# Side-chain swaps in a nanobody designed against a DUF4926 protein

The target is a bacterial protein containing a DUF4926 domain, and the sequence used here may represent just one domain of it. Its binding site combines a hydrophobic stretch near the C-terminus with a neighbouring turn of exposed backbone.

Target sequence: MKKIKELDTVALLKNIPKKNLSKGQVGTVVEKLDSNTFEIEFSNAKGETILTIPVKKRDLILLRFEPVSA

Starting nanobody (VHH): QVQLQESGGGLVQAGGSLRLSCAASGSTFSIVGMGWYRQAPGKQRELVAVIIDGNTNYADSVKGRFTISRDNAKNTVYLQMDSLRPEDTAVYYCNAMALDDEIEYYWGQGTQVTVSS

Modelled complex:
């Protein structure tokens, strides 16, 4: 299981209605803020940045995996 | 514990279509999302498409050509691949993301898709 790092692709595990974000929405990790919090950039379908917000690790799914070298 | 079984791969000519299927069994109501990844020879495994709670997302390289869908009653995810190109040639892996205390990632063994020019 890989740790979440900068530039990883992630998806939201919960709705954030005040920000118009829903479970399953995909974003990019901008930076690690602390051991359990990451700054995530969410974009619309056109690739335009909607917003960048801190999100807890437990509310994210890592979608990008590097292959394990054999 | 989640087991994944892929099917639908094969050889197809450029411009053709294939439909991949992946059936999940085991502890399936813990699954929060399913997806497809691919790995071409000499390249890293890349995300192709993912579906989480009805929300779909695609790699830029496949947008408009590939469609992911899920049959929740059958715990099966599909990848409809249209307008196939030789660069789509890869082993395609089904992925399931299950939430227990933590997110657990499950993988199929992969199915080969080969697109001839």
């Amino acid at each position: 299981m890989k740790k979440i790092k900068e530039l990883d692709t992630v998806a939201l595990l919960k709705n954030i209605p005040k920000k118009n974000l829903s479970k399953g929405q995909v974003g990019t990790v901008v930076e690690k803020l602390d051991s359990n919090t990451f700054e995530i950039e969410f974009s619309n379908a056109k690739g335009e940045t909607i917003l960048t917000i801190p999100v807890k690790k437990r509310d994210l799914i890592l979608l990008r995996f590097e292959p394990v070298s054999a | 514990q989640v087991q994944l079984q892929e099917s639908g791969g094969g050889l197809v000519q450029a411009g053709g279509s294939l439909r991949l299927s992946c059936a999940a069994s085991g502890s399936t109501f813990s699954i929060v999302g399913m997806g497809w990844y691919r790995q071409a020879p000499g390249k890293q495994r890349e995300l192709v498409a993912v579906i989480i709670d009805g929300n779909t997302n695609y790699a830029d390289s496949v947008k408009g050509r590939f469609t992911i869908s899920r049959d929740n009653a059958k715990n099966t995810v599909y990848l409809q691949m249209d307008s196939l190109r030789p660069e789509d040639t890869a082993v395609y892996y089904c992925n399931a993301m299950a939430l227990d205390d933590e997110i657990e990632y499950y993988w199929g063994q992969g199915t080969q898709v080969t697109v001839s020019s």

Residues are numbered sequentially along each chain, not by an antibody scheme. Every structure and binding outcome described here was computed, not measured.

In the starting model, the nanobody's framework residues Tyr37, Leu47 and Trp107 gathered around target Leu63 and Phe65. Its CDR2 loop met the turn at target Lys23 and Gly24, while CDR3 lay against target Leu13, Ile61 and Leu62. Each variant was compared with the parent sequence, meaning the best design up to that point. Swaps always refer to nanobody positions.

## N55V + E104F

The predicted effect of N55V + E104F was neutral, and the parent sequence was kept. In CDR2, Asn55 had hydrogen-bonded to the backbone of target Lys23 and touched Gly24. Valine lost the bond but lay against both Gly24 and Gln25, so added packing may have compensated. Position 104 in CDR3 made no lasting contact as either glutamate or phenylalanine.

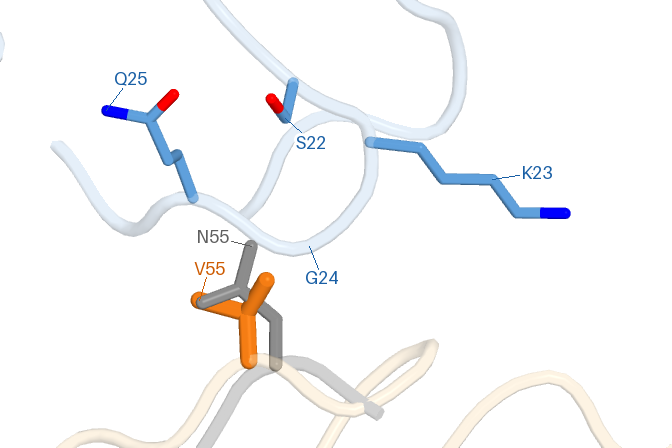
N55V beside target Ser22, Lys23, Gly24 and Gln25, with the old side chain in gray, the new one in orange and target residues in blue. Throughout, dashed lines are the polar contacts of just the one model drawn; the text goes by what most predictions agree on, which may be fewer bonds.

## V50A + I52Y + Y105L

Combining V50A, I52Y and Y105L produced a large predicted loss. Val50 had rested on target Leu63 and Ile52 on Gly24, while Tyr105 had contacted Leu62 and Phe65 and hydrogen-bonded to the Leu62 backbone. The variant could not be placed reliably on the target, so its new contacts were unknown. Shrinking two side chains while enlarging a third may have spoiled the fit.

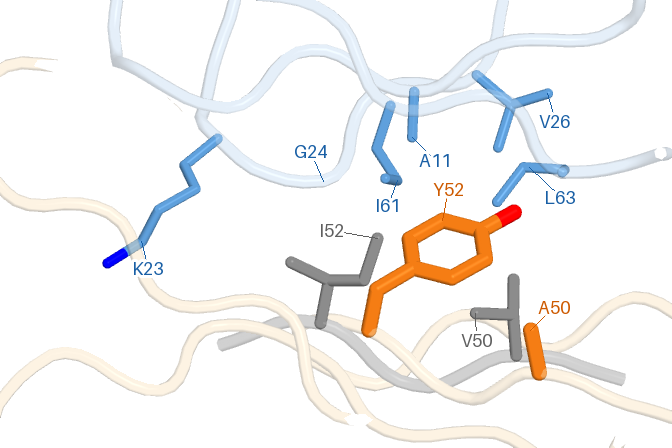
I52Y and V50A near target Gly24, Val26 and Leu63.

## M34Y + I103L + E104S

M34Y + I103L + E104S left predicted binding essentially unchanged and was not carried forward. Ile103 in CDR3 had bridged target Leu13 and Ile61, whereas leucine, equally hydrophobic but differently branched, reached only Ile61. Positions 34 and 104 had no stable contact before or after. The Leu13 contact from position 103 therefore seemed dispensable.

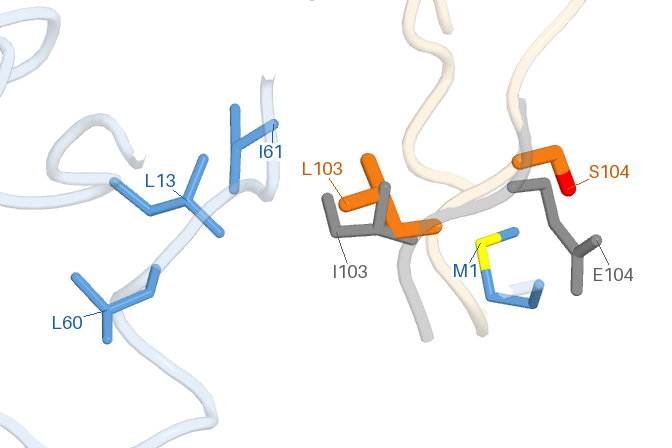
I103L and E104S with target Leu13, Leu60 and Ile61.

## D53Q + N55R

For D53Q + N55R, the predicted effect was negative. Asp53 had lain against target Lys23, and Asn55 had bonded to that residue's backbone. No dependable model of the new complex emerged. Removing a negative charge and adding a positive one beside a lysine could have been unfavourable, although this remained an inference.

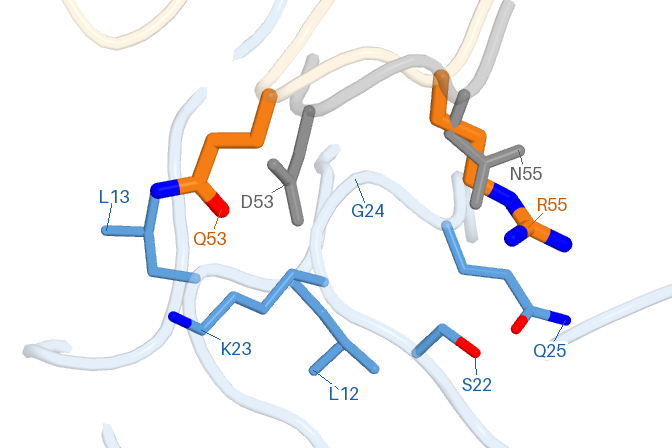
N55R and D53Q around target Ser22, Lys23 and Gly24.

## I52F + N55R

A large predicted loss followed I52F + N55R, and the binding mode became uncertain. Both original residues had touched target Gly24. Because glycine has no side chain, its neighbours pack directly against backbone, which may have left little room for a rigid ring at position 52. The arginine could also have contributed.

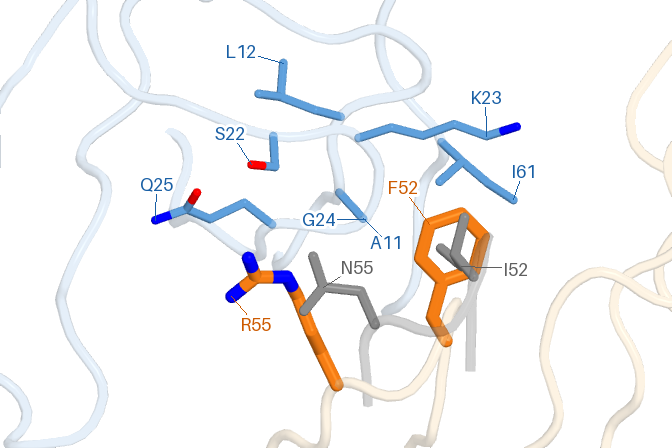
I52F and N55R near target Lys23, Gly24 and Ile61.

## N55P + Y105G

N55P + Y105G gave a predicted loss, with no trustworthy arrangement of the two proteins. Proline cannot donate a hydrogen bond as Asn55 could to target Lys23, and it restricts loop geometry. Glycine removed the entire ring that Tyr105 had laid against target Leu62 and Phe65. Either swap might have been responsible.

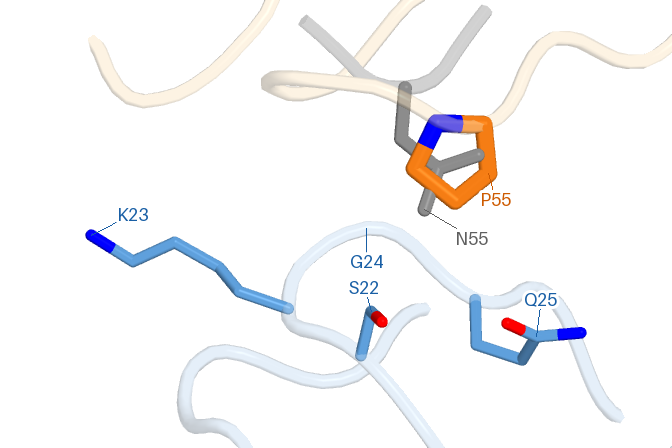
N55P at target Ser22, Lys23, Gly24 and Gln25.

## V32I + I52L + I103L

The conservative set V32I + I52L + I103L had a negative predicted effect, and its contacts could not be established. Val32 in CDR1 had only grazed target Leu13 and Ile61. Since I103L had appeared in a neutral variant, suspicion fell on the extra bulk at position 32 or the altered branching at position 52, against target Gly24.

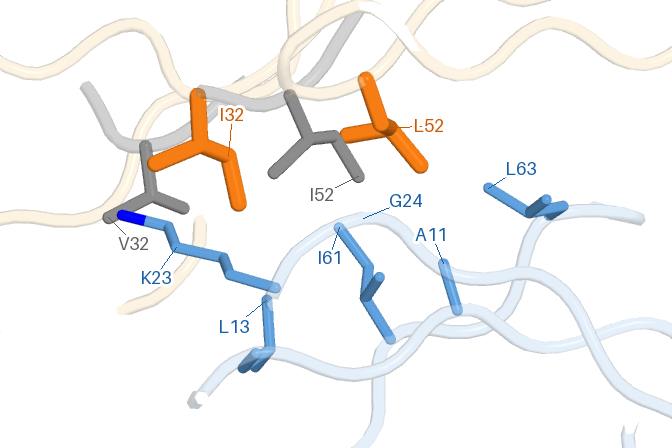
I52L and V32I near target Leu13, Gly24 and Ile61.

## I52V + N55E

With I52V + N55E came a predicted loss and no well-defined complex. Valine shortened the side chain resting on target Gly24. Glutamate replaced the amide of Asn55 with a carboxylate, which normally cannot donate a hydrogen bond and may have been a poor neighbour for the backbone carbonyls of the target's turn.

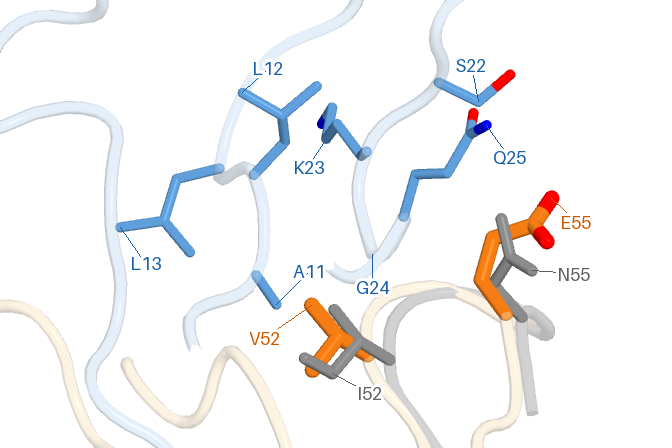
I52V and N55E beside target Lys23, Gly24 and Gln25.

## N55H + Y105W

The pair N55H + Y105W registered a predicted loss, and the nanobody's placement was unreliable. Histidine could in principle have preserved the hydrogen bond to target Lys23. Tryptophan put a larger ring system where Tyr105 had fitted against target Leu62 and Phe65, a possible source of crowding. This variant could not separate the two effects.

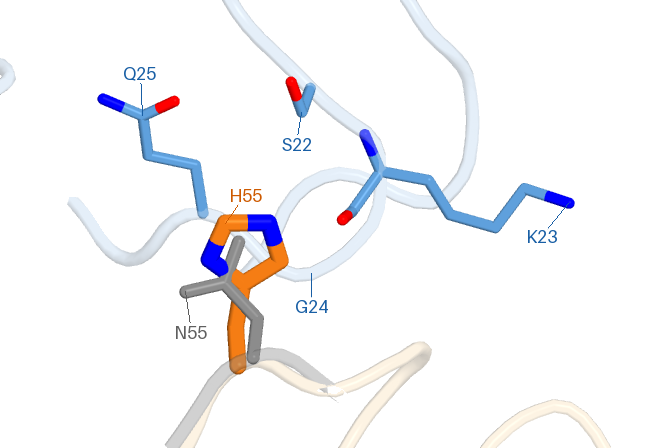
N55H next to target Ser22, Lys23, Gly24 and Gln25.

## V50A + N57G

Making V50A and N57G together had a negative predicted effect. Val50 had touched target Leu63, and Asn57 had both rested on Val26 and hydrogen-bonded to the Gly24 backbone. The variant yielded no convincing binding geometry. Both swaps removed atoms from CDR2, and the glycine may also have made it more flexible.

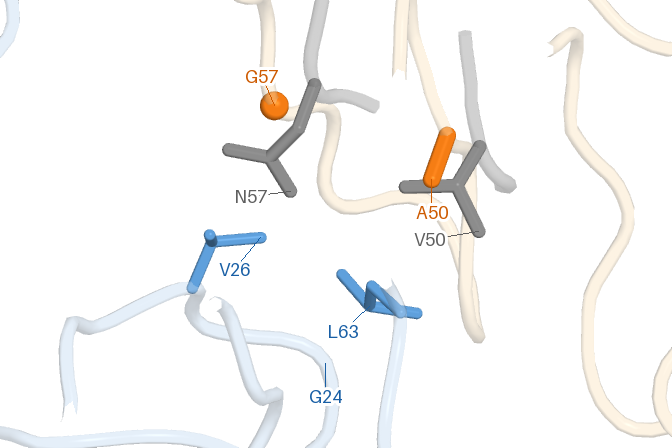
N57G and V50A with target Gly24, Val26 and Leu63.

## I52F + N55D + E104N

I52F + N55D + E104N caused a large predicted loss and left the interface unresolved. Glu104 had made no persistent contact, which pointed toward the two CDR2 swaps. Phenylalanine again faced target Gly24, and aspartate lacked the donor group of Asn55. The recurrence of a large loss with Phe52 suggested a poor fit for that ring.

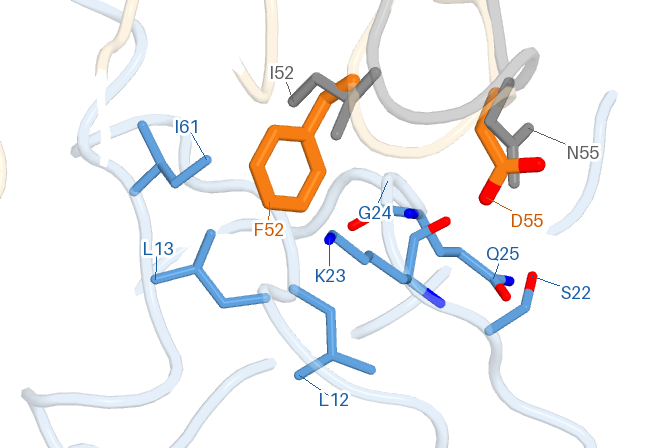
I52F and N55D near target Lys23 and Gly24, with the variant superimposed on the earlier design's pose.

## I52W + Y105F

The predicted effect of I52W + Y105F was strongly negative, with no credible docked structure. Phenylalanine removed only the hydroxyl of Tyr105, keeping a ring for target Leu62 and Phe65, whereas tryptophan added considerable bulk at Gly24. Every aromatic residue tried at position 52 accompanied a large loss, although none was tested alone.

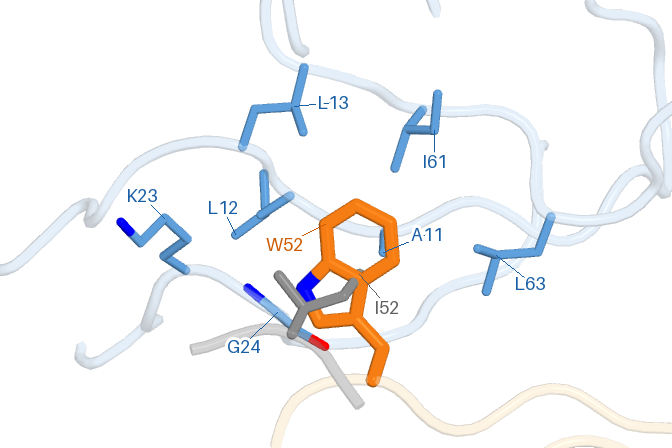
I52W among target Ala11, Gly24, Ile61 and Leu63.

## I52M + N57V

I52M + N57V brought a predicted loss, and the new contacts were indeterminate. Methionine offered target Gly24 a flexible, unbranched chain in place of the compact isoleucine. Valine suited the hydrophobic target Val26, but its side chain could not hydrogen-bond as that of Asn57 could. Hydrophobicity alone did not appear sufficient here.

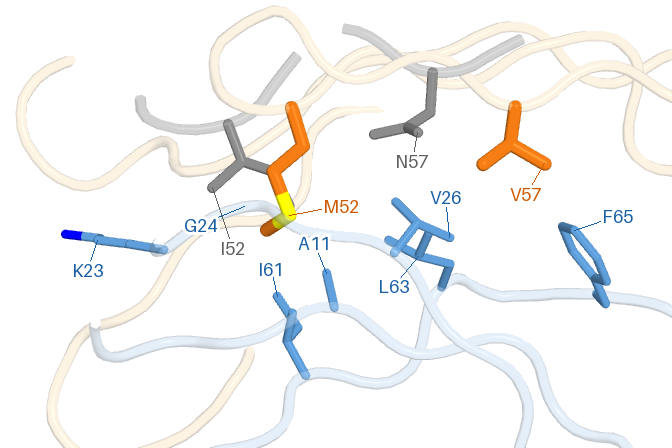
I52M and N57V near target Gly24, Val26 and Leu63.

## I103V + Y105R

In CDR3, I103V + Y105R led to a large predicted loss, without a reliable model of the complex. Valine shortened the residue spanning target Leu13 and Ile61. Arginine placed a charge where the Tyr105 ring had met Leu62 and Phe65, plausibly a poor match for that nonpolar surface.

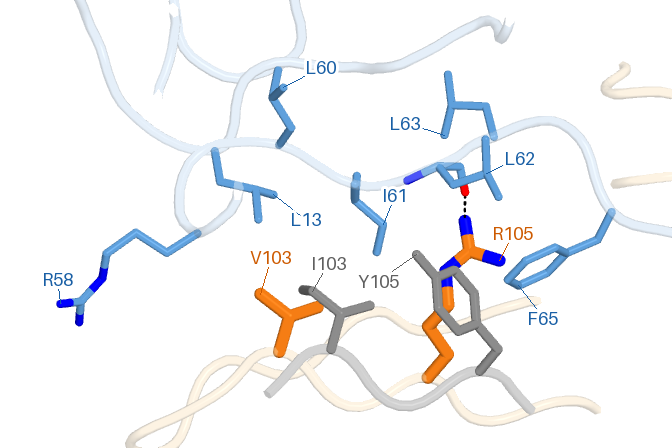
Y105R and I103V beside target Leu13, Ile61, Leu62 and Phe65.

## I52L + N55G + N57I

For I52L + N55G + N57I the predicted effect was negative, and the orientation on the target was uncertain. All three original residues had engaged target Gly24. The swaps reshaped one hydrophobic contact and removed both asparagine amides facing the turn, which may have loosened CDR2. The starting design remained the parent sequence.

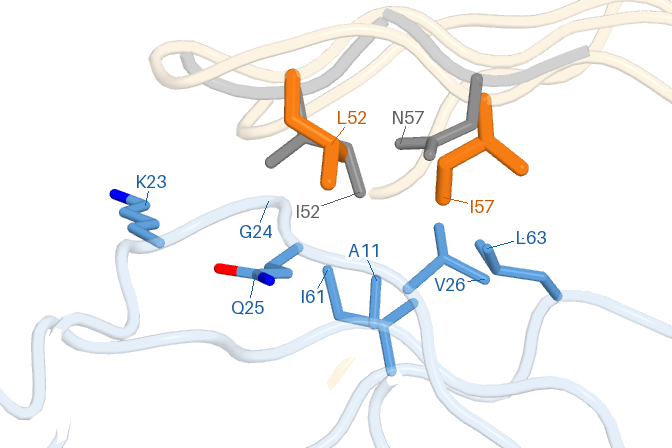
I52L and N57I near target Gly24 and Val26, with the variant overlaid on the earlier design's pose.

## D53Y + M97F + L99Y

D53Y + M97F + L99Y delivered a large predicted gain and became the parent sequence. Asp53 had touched only target Lys23, but Tyr53 also reached Leu13 and Gly24. In CDR3, Phe97 kept the methionine's contacts with target Ile61 and Leu63, and Tyr99 settled against Leu13, where Leu99 had made no lasting contact.

Elsewhere, nanobody Arg45 gained a contact with target Phe65 and Ile52 with Ile61, while Val50 lost its contact with Leu63. Broader coverage of the hydrophobic surface, particularly Leu13, probably explained the gain, but no single ring could be credited.

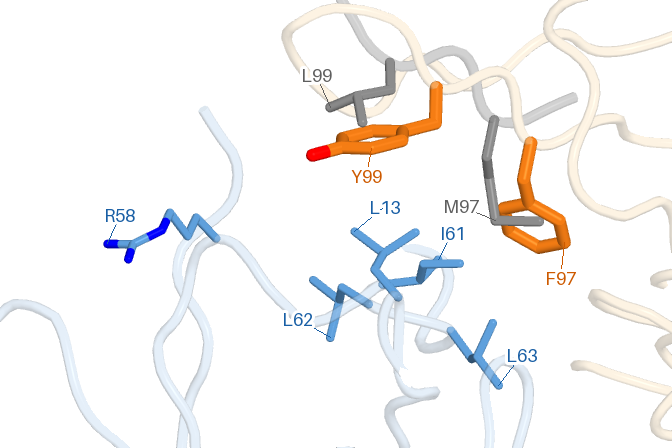
M97F and L99Y with target Leu13, Ile61 and Leu63.

## Y53F + D100S

The predicted effect of Y53F + D100S was positive, and both swaps entered the parent sequence. Phe53 touched the same target residues as the tyrosine, namely Leu13, Lys23 and Gly24, so the hydroxyl appeared unnecessary. Neither Asp100 nor Ser100 made a stable contact. The contacts thus did not explain the gain.

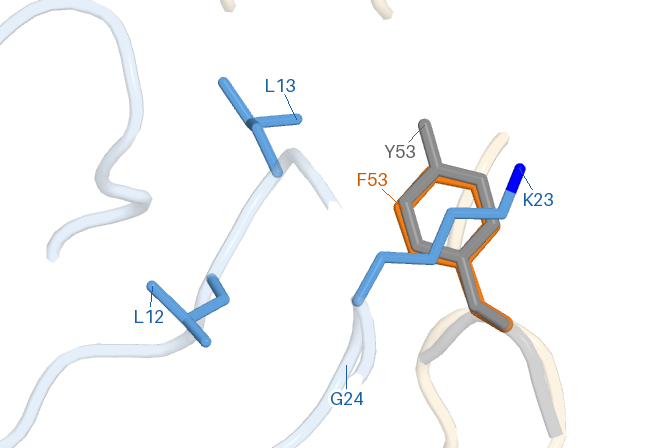
Y53F against target Leu13, Lys23 and Gly24.

## N57V + F97Y + I103Q

N57V + F97Y + I103Q resulted in a large predicted loss, leaving the parent sequence in place. Val57 still touched target Val26. Tyr97 retained the contacts with Ile61 and Leu63 and added a hydrogen bond to the Leu63 backbone. Gln103 bonded to the backbone of target Leu60 and kept Ile61, but lost Leu13.

The framework fared less well: Tyr37 no longer lay against target Leu63 or Phe65, and Arg45 moved from Phe65 to Pro67. Nanobody Ile52 gained a contact with target Ala11, and Asn55 a bond to the Gly24 backbone. The new hydrogen bonds apparently failed to repay the lost hydrophobic packing, perhaps because burying polar groups costs them their bonds to water.

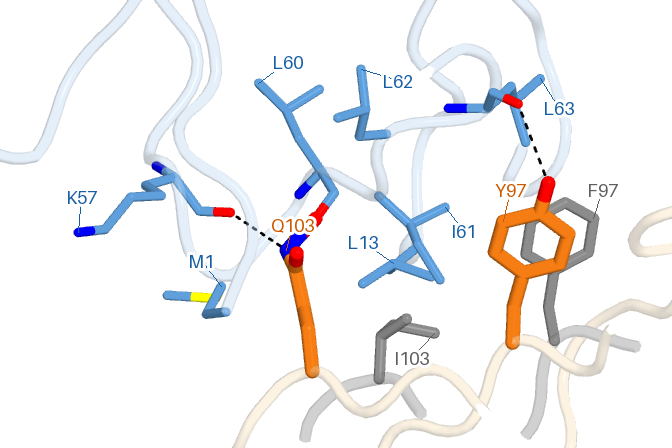
I103Q and F97Y near target Leu60, Ile61 and Leu63.

## N55H + N57H

N55H + N57H yielded a predicted gain and was carried forward. His55 preserved the asparagine's bond to the backbone of target Lys23 and its contact with Gly24, while adding a hydrogen bond to Ser22 and packing against Gln25. Asn57 had by then touched only target Val26, and His57 reached Thr9 as well.

Histidine combines a flat ring with hydrogen-bonding nitrogens, which seemed to suit this partly polar edge. The result also hinted that tryptophan had been the problem in N55H + Y105W, although the parent sequence had since changed.

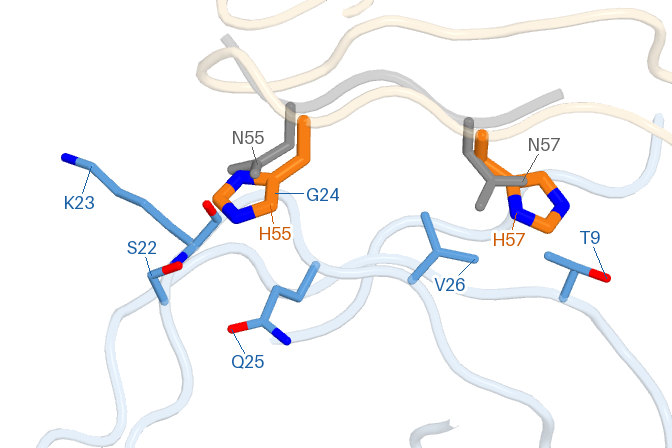
N55H and N57H with target Thr9, Ser22, Lys23, Gln25 and Val26.

## The resulting design

The best design carried D53F + N55H + N57H + M97F + L99Y + D100S. It showed a large predicted gain over the start, and its interface was modelled with moderate confidence.

Final sequence: QVQLQESGGGLVQAGGSLRLSCAASGSTFSIVGMGWYRQAPGKQRELVAVIIFGHTHYADSVKGRFTISRDNAKNTVYLQMDSLRPEDTAVYYCNAFAYSDEIEYYWGQGTQVTVSS

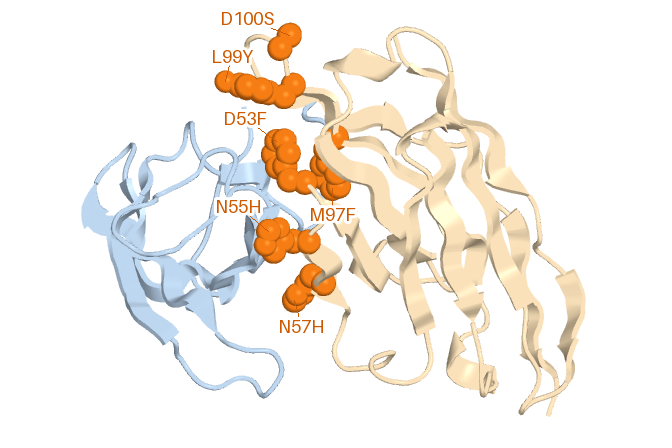
The final complex, with the target in pale blue, the nanobody in pale orange and side chains that differ from the start as orange spheres.

## What this target wants from a binder

The predictions favored broad hydrophobic coverage of target Leu13, Ile61, Leu63 and Phe65. Nanobody Phe53 and Tyr99 supplied rings at Leu13, Phe97 covered Ile61 and Leu63, and an aliphatic residue at position 103 touched Ile61. Framework Tyr37, Arg45, Leu47 and Trp107 enclosed Leu63 and Phe65, while Tyr37 and Tyr105 hydrogen-bonded to the target backbone. Along the turn, the models preferred compact Ile52 against target Gly24, flanked by histidines at positions 55 and 57.

The predictions disfavored replacing Ile52, especially with an aromatic residue, or replacing Tyr105. They also argued against charged residues at position 55 and against trading hydrophobic packing for polar groups at positions 97 and 103. Because every variant combined swaps, these preferences remained inferences about individual positions.